Designing a minibinder against a DUF3783 domain-containing protein

This site, on a DUF3783 domain-containing protein from Eubacteriales, poses a problem of mixed chemistry. Methionines, an isoleucine and a proline offer greasy surface, but they lie among acids, bases and exposed backbone groups that give up water at a cost. A binder has to cover the former while accommodating the latter.

The target sequence is: MKETVLLFHIQDEVRLQALKRILMLMKVRVKVVDKADYLQPVGYLAGIKELQTEQIYEGDELEEEMMIMAGFSNQQVDTLLAKMRKASLAKIHYKAILTPMNATWSTLQLYEELKKEHEYMLQMHSKK

The starting design, a helical binder of 93 residues, is: SELDDYKKLLRLLKKIKEELEKVTNEEELEEVIRRFKSEDELRFYINAFIDYINFFRKNKGKISFEEFLDDLLKQYLIVRIDVLEDAIEEAEQ

A model of the two together, with the target as the first chain:
Amino acid sequence: MKETVLLFHIQDEVRLQALKRILMLMKVRVKVVDKADYLQPVGYLAGIKELQTEQIYEGDELEEEMMIMAGFSNQQVDTLLAKMRKASLAKIHYKAILTPMNATWSTLQLYEELKKEHEYMLQMHSKK
Amino acid sequence: SELDDYKKLLRLLKKIKEELEKVTNEEELEEVIRRFKSEDELRFYINAFIDYINFFRKNKGKISFEEFLDDLLKQYLIVRIDVLEDAIEEAEQ
Repeated sequence: MKETVLLFHIQDEVRLQALKRILMLMKVRVKVVDKADYLQPVGYLAGIKELQTEQIYEGDELEEEMMIMAGFSNQQVDTLLAKMRKASLAKIHYKAILTPMNATWSTLQLYEELKKEHEYMLQMHSKK
Repeated sequence: SELDDYKKLLRLLKKIKEELEKVTNEEELEEVIRRFKSEDELRFYINAFIDYINFFRKNKGKISFEEFLDDLLKQYLIVRIDVLEDAIEEAEQ
């Protein structure tokens, strides 16, 4: 599939444009996902058209920014992450790769899984 | 400390990533998982790996072992190591 990055709730326009520039130079398609589509499977949002549903999301915006990389090789993932770090882009804590397993998950489902993992990582110190 | 815990997790993630990069089949993958299963700091990640392995087994014929392993490495190691490195940098200021 064509390399695609899905961006969710990137709050700062300067950061968004800087990230888009990096992706453009890598010849990666960028899709800024509308909140109304948060109940669509993330695989649909990335271009797997047969996964489309008719649900419209009307709830609250995500609390944190999220980025999904689709169709990337391991080297392309490494390259993007290195470029973002070198450019001092504010860290997006919720990053995922589109996989066969998560392609059928909605934005909300994938977000909650990333949130659980991030909270686990933050709780690694000895006492809670 | 919190920073020490992050650094320990980072070392463990890099170590298991190095081992998984050498894997060529399911038997070798299971051996790596078994060796690291005792590391409490990896418990969440080991459980996530097992879930994805079970998904792969249910989807043989649709997903090659090579594709599955590449996705596991990207999703649960490459990207997670990057996020953890960010957290360490923020804690060190």

All structures here are predicted, and each outcome comes from comparing how a model rates the interfaces, so nothing is measured. Every substitution is in the binder, and every mutant is built on and compared with the running best, initially the starting design.

Q: What follows from F to N at position 55, in helix 3, together with E to D at position 89, in helix 4?

A: The mutant ranks worse. The binder's F55 lies against the target's P100 and M101, whereas the small, polar asparagine reaches only M101. D89 keeps the salt bridge to target R85. Uncovering the proline is the likelier cause, though the pair cannot establish that.

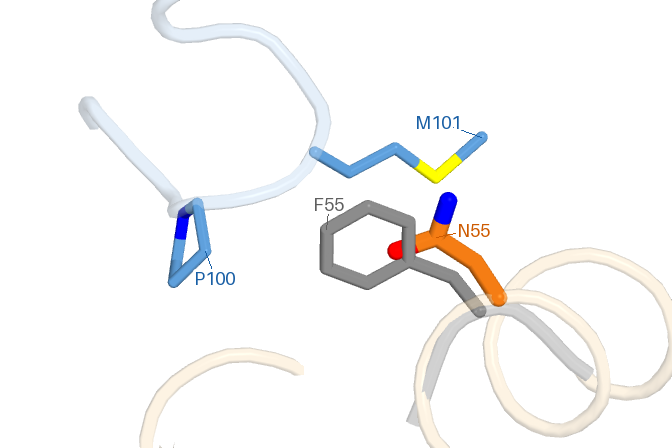
F to N at position 55 beside P100 and M101, with the old side chain gray, the new one orange and target residues blue. Throughout, dashed lines are the polar contacts of just the one model drawn; the text goes by what most predictions agree on, which may be fewer bonds.

Q: How does D to E at position 51, in helix 3, fare?

A: It ranks about the same. Either acid only grazes the target's M101, so the extra methylene apparently finds nothing useful.

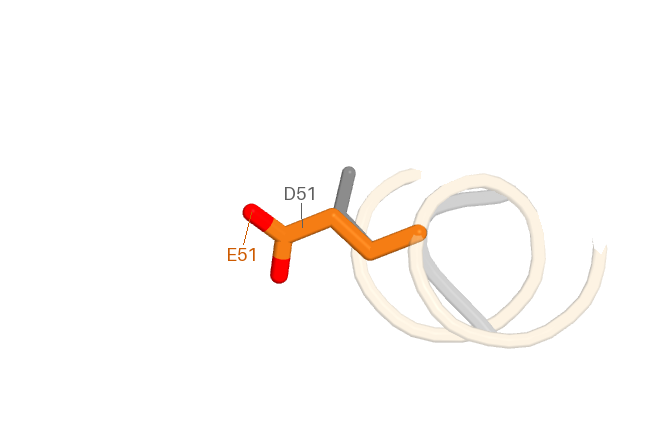
D to E at position 51, with no target residue near enough to draw.

Q: What about D to T at position 82, in helix 4?

A: Predicted binding is essentially unchanged. Threonine still touches target L81 but gives up the aspartate's salt bridges to R85 and K95 and its backbone hydrogen bond to R85. The binder's D86 also parts from target K95, and its E89 from target R85. The contacts do not explain why these losses cost so little.

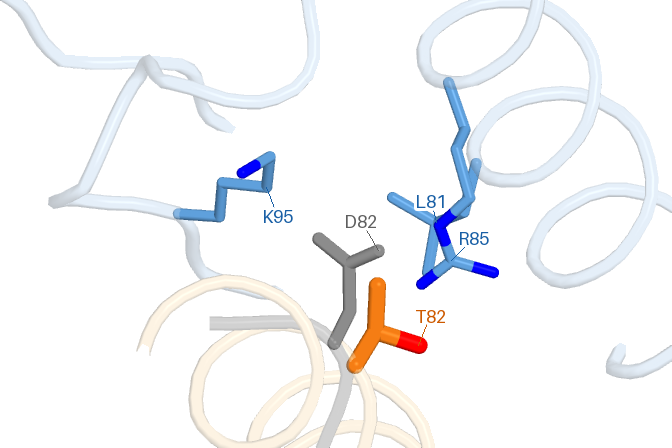
D to T at position 82, with target L81, R85 and K95.

Q: One turn along, what does D to W at position 86 do?

A: The ranking hardly moves. Aspartate pairs with the target's R85 and K95 and touches K91, while tryptophan rests against R85 and A90. A broad ring against arginine may make up for the missing charge pairs.

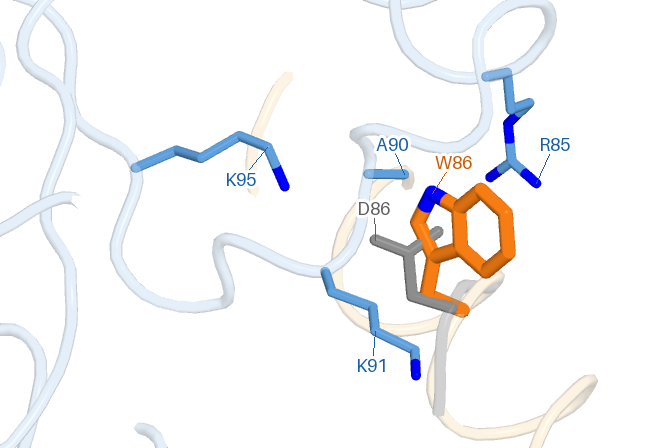
D to W at position 86, with target R85, A90, K91 and K95.

Q: What is the effect of R to I at position 80, in helix 4?

A: This mutant is predicted to bind worse. Arginine forms a salt bridge with target E117 and a hydrogen bond to the backbone of target K95, linking a helix and a strand. Isoleucine still touches E117 but can make neither bond, which probably accounts for the drop.

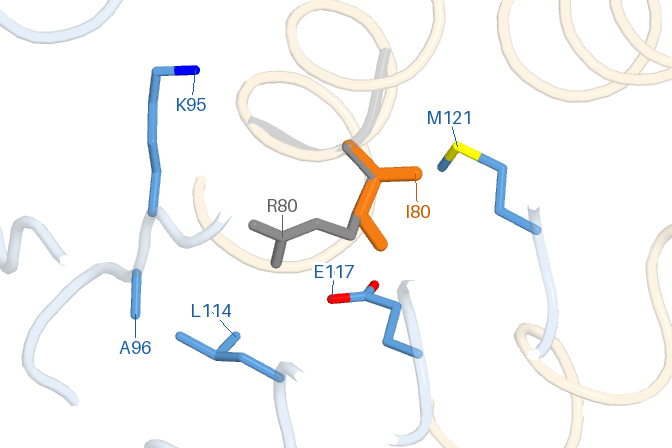
R to I at position 80, with target residues including K95 and E117.

Q: How does E to L at position 2, in helix 1, fare alongside E to Q at position 89?

A: The pair ranks better and becomes the running best. Leucine sits against target H125, as glutamate did, while Q89 gives up the salt bridge and only skims target R85 and K91. The binder's Y6 gains a hydrogen bond to the backbone of target M121 and contact with M124, and its D5 gains a hydrogen bond to target H125. Helix 1 may be better seated, but neither substitution can be credited alone.

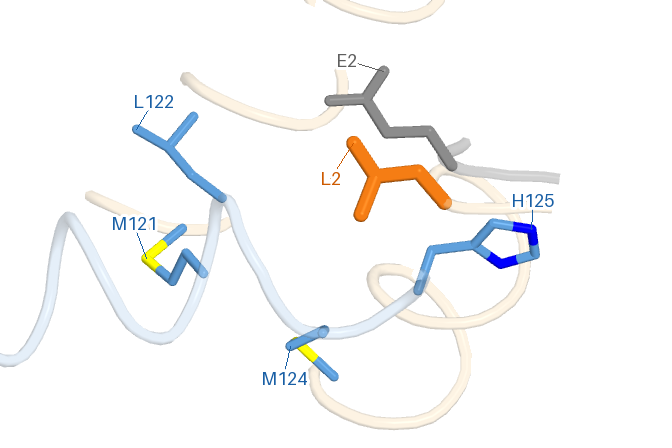
E to L at position 2, with target M121, L122, M124 and H125.

Q: With L2 and Q89 carried forward, what comes of Y to W at position 6, in helix 1?

A: It ranks level with the running best. Tryptophan, also a hydrogen bond donor, preserves the contact with target M121 and the bond to its backbone. It leaves target M124, which the binder's D5 now touches, so the larger ring seems to add little.

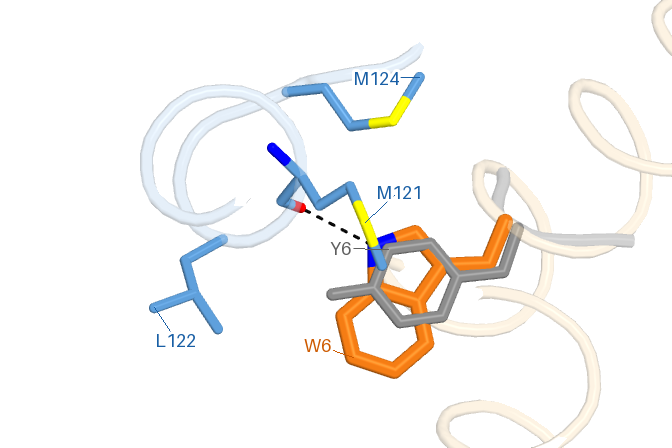
Y to W at position 6, with target M121, L122 and M124.

Q: In helix 4, what happens with Q to H at position 75 plus D to K at position 82?

A: There is no clear change in rank. Histidine keeps contact with target I97 but loses glutamine's bond to that residue's backbone and its contacts with A96 and T99. Lysine trades the target's L81, R85 and K95 for N74, V77 and a salt bridge with D78. An acidic neighbor thus accommodates the reversed charge, and gains may offset losses.

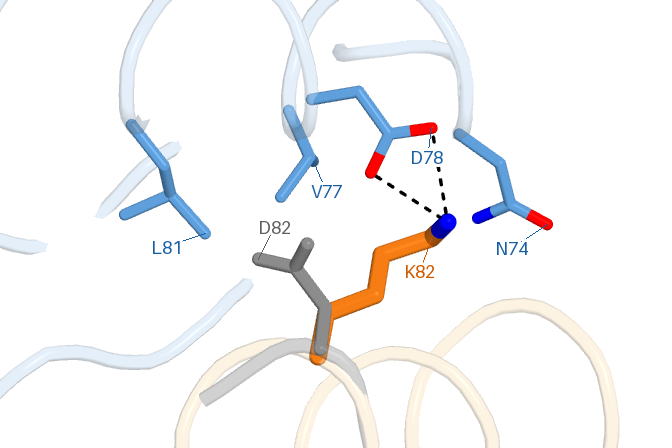
D to K at position 82, with the old binder laid onto the new pose, near target N74, V77, D78 and L81.

Q: What does E to K at position 41, in helix 3, do?

A: The mutant is predicted to bind about as well. This position bonds to target Y120 through its own backbone, which lysine does too, so the side chain's charge appears to matter little.

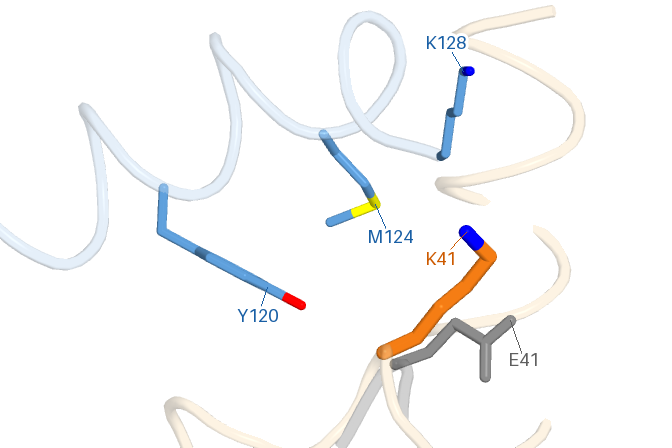
E to K at position 41, with target Y120, M124 and K128.

Q: What results from L to S at position 9, in helix 1, with V to M at position 79, in helix 4?

A: The mutant ranks far worse. Serine gives up leucine's nonpolar contact with target M124 and bonds to H125 instead. Methionine keeps valine's contacts with target K95 and I97 and adds M69. The binder's E41 also loses its bond to target Y120, and its F44 leaves target K116. Lost cover on M124 or crowding at the strands could be responsible, and the pair cannot separate them.

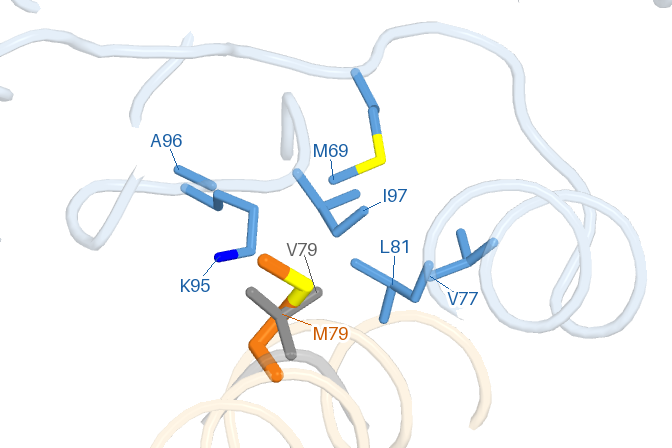
V to M at position 79, with target residues including M69, K95 and I97.

Q: And D to S at position 51 with Q to Y at position 75?

A: Predicted binding is worse. Position 51 remains marginal to target M101. Tyrosine keeps touching target I97 but leaves A96 and T99 for S73 and N74, and its backbone partner switches from I97 to N74. A bulky ring fitting poorly along the strand is a plausible cause, although it is not isolated.

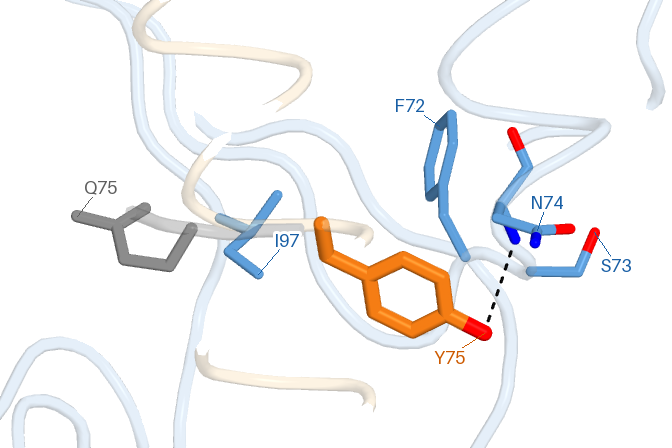
Q to Y at position 75, with the old binder laid onto the new pose, near target F72, S73, N74 and I97.

Q: How does F to V at position 55 compare?

A: It ranks far worse. Valine, like asparagine earlier, touches target M101 but misses P100. The binder's Y45 also leaves target Y120, and its Q75 leaves target T99. Since valine is nonpolar, greasiness alone seems insufficient: the position probably needs the reach and flat face of a ring.

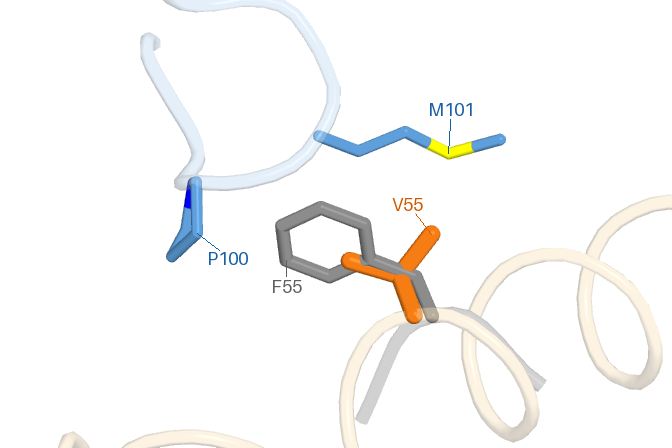
F to V at position 55, with target P100 and M101.

Q: What does Q to E at position 75 bring?

A: The rank stays much the same. Glutamate has nearly glutamine's shape, and it retains the contacts with target A96, I97 and T99 and the bond to the I97 backbone. Fit appears to count for more than charge here.

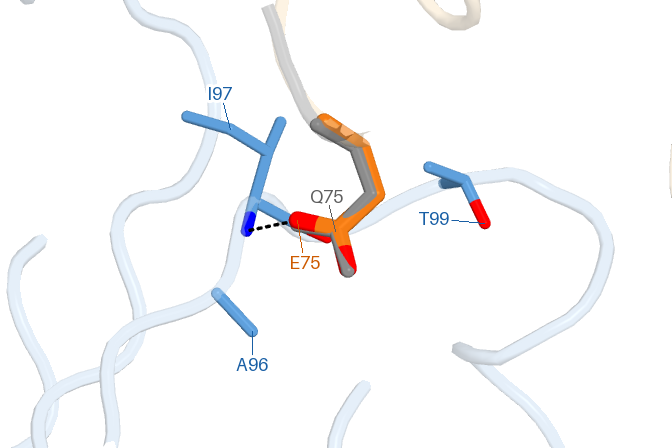
Q to E at position 75, with target A96, I97 and T99.

Q: In helix 4, what follows from Y to R at position 76 with D to A at position 82?

A: The pair is predicted to bind worse. Tyrosine only brushes target M101, while arginine forms a salt bridge with E117. Alanine keeps target L81 but loses the bridges to R85 and K95, and the binder's D86 and E90 let go of target K95 and H93, respectively. Threonine shed the same position 82 bridges without penalty, so their loss alone is not a sufficient explanation.

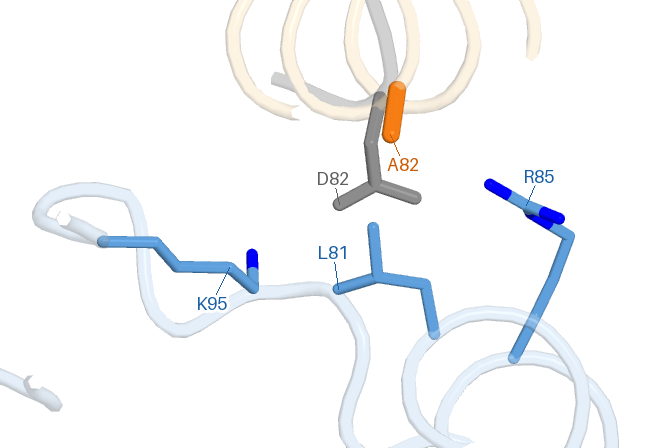
D to A at position 82, with target L81, R85 and K95.

Q: What is the outcome of Y to G at position 52, in helix 3?

A: It ranks about the same. Tyrosine lies against target T99 and M101, and glycine scarcely reaches M101. Glycine also tends to destabilize helices, so the tolerance is surprising. This ring seems less important than the binder's nearby F55.

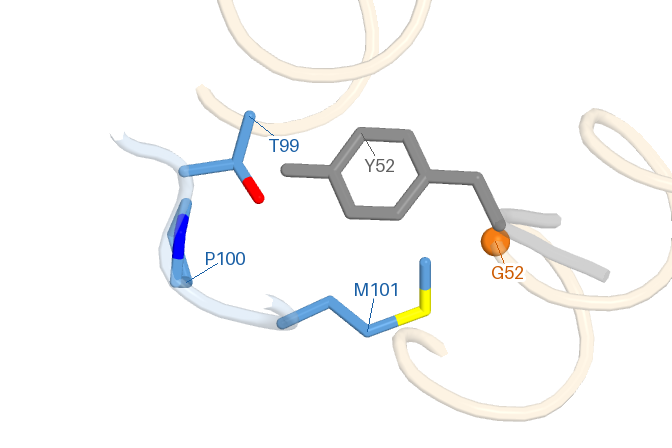
Y to G at position 52, with target T99, P100 and M101.

Q: How about F to W at position 44, in helix 3?

A: No real difference in binding is predicted. Both rings rest on the target's K116, E117 and Y120, suggesting that there is room for tryptophan but nothing more for it to gain.

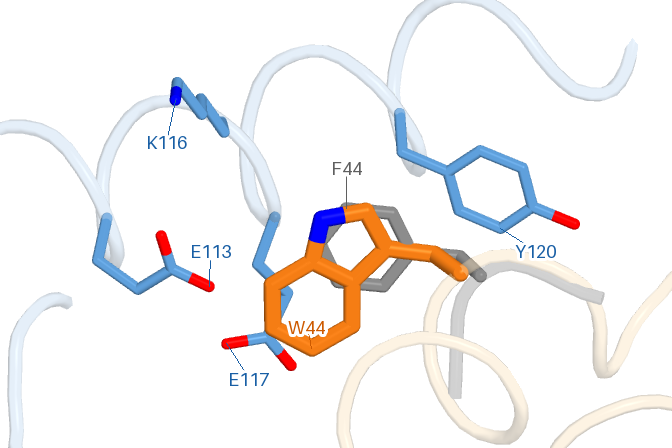
F to W at position 44, with target E113, K116, E117 and Y120.

Q: In helix 1, what comes of D to A at position 5 plus Y to L at position 6?

A: The mutant ranks on a par with the running best. The hydrogen bonds from position 5 to target H125 and from position 6 to the target's M121 backbone disappear. Leucine still covers M121 and alanine takes over M124, so nonpolar contact with these methionines may be enough.

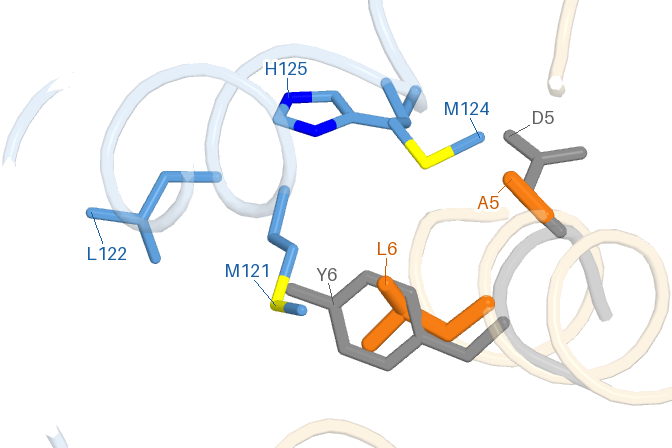
Y to L at position 6 and D to A at position 5, with target M121, L122, M124 and H125.

Q: What does D to Q at position 82 do?

A: It ranks worse. Glutamine touches target L81 and hydrogen bonds to R85, but the salt bridges go. As in the alanine mutant, the binder's D86 loses target K95 and its E90 loses target H93. Threonine and lysine also lack aspartate's bridges, yet their mutants hold level, so the contacts leave this result partly unexplained.

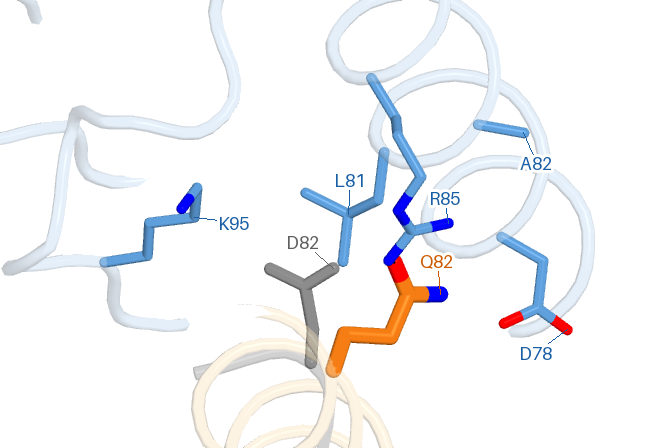
D to Q at position 82, with target residues including L81, R85 and K95.

Q: What happens with A to R at position 48, in helix 3?

A: The mutant is predicted to bind better and becomes the running best. Alanine has no consistent target contact, whereas arginine reaches E113 and forms a salt bridge. That pairing apparently outweighs the nearby positive charge of target K116 and the loss of a hydrogen bond from the binder's Y45 to target E117.

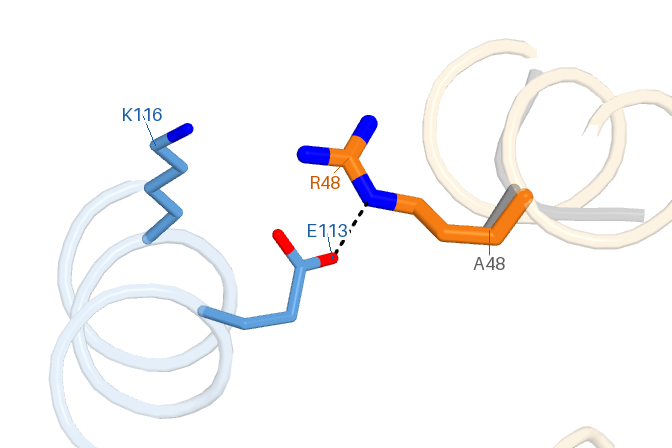
A to R at position 48, with target E113 and K116.

This mutant is the overall best, carrying E to L at position 2, A to R at position 48 and E to Q at position 89. It ranks far better than the start, and its interface is predicted with confidence. In this model its Q89 hydrogen bonds to target R85 and K91.

Its sequence is: SLLDDYKKLLRLLKKIKEELEKVTNEEELEEVIRRFKSEDELRFYINRFIDYINFFRKNKGKISFEEFLDDLLKQYLIVRIDVLEDAIQEAEQ

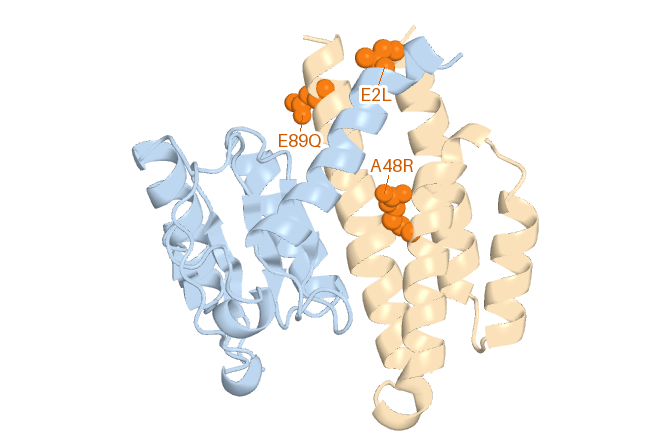
The whole final complex, with the target pale blue, the binder pale orange and side chains that differ from the start as orange spheres.

The predictions favor a binder with an aromatic ring at position 55 over the target's P100 and M101, and arginines at positions 80 and 48 facing the target's E117 and E113. They favor leucine at position 2 with glutamine at 89, supported only as a pair. Position 44 accepts either phenylalanine or tryptophan against target Y120, position 6 an aromatic or leucine against target M121, and position 75 glutamine or glutamate along target I97. Aspartate is a sound choice at 82, though not the only tolerated one, and positions 41, 51, 52 and 86 show some freedom.

The predictions disfavor small side chains at 55, isoleucine at 80 and glutamine at 82. They also disfavor the combinations of serine at 9 with methionine at 79, serine at 51 with tyrosine at 75, and arginine at 76 with alanine at 82. Leucine at 9 against target M124 and valine at 79 against the target's strands are therefore the safer choices.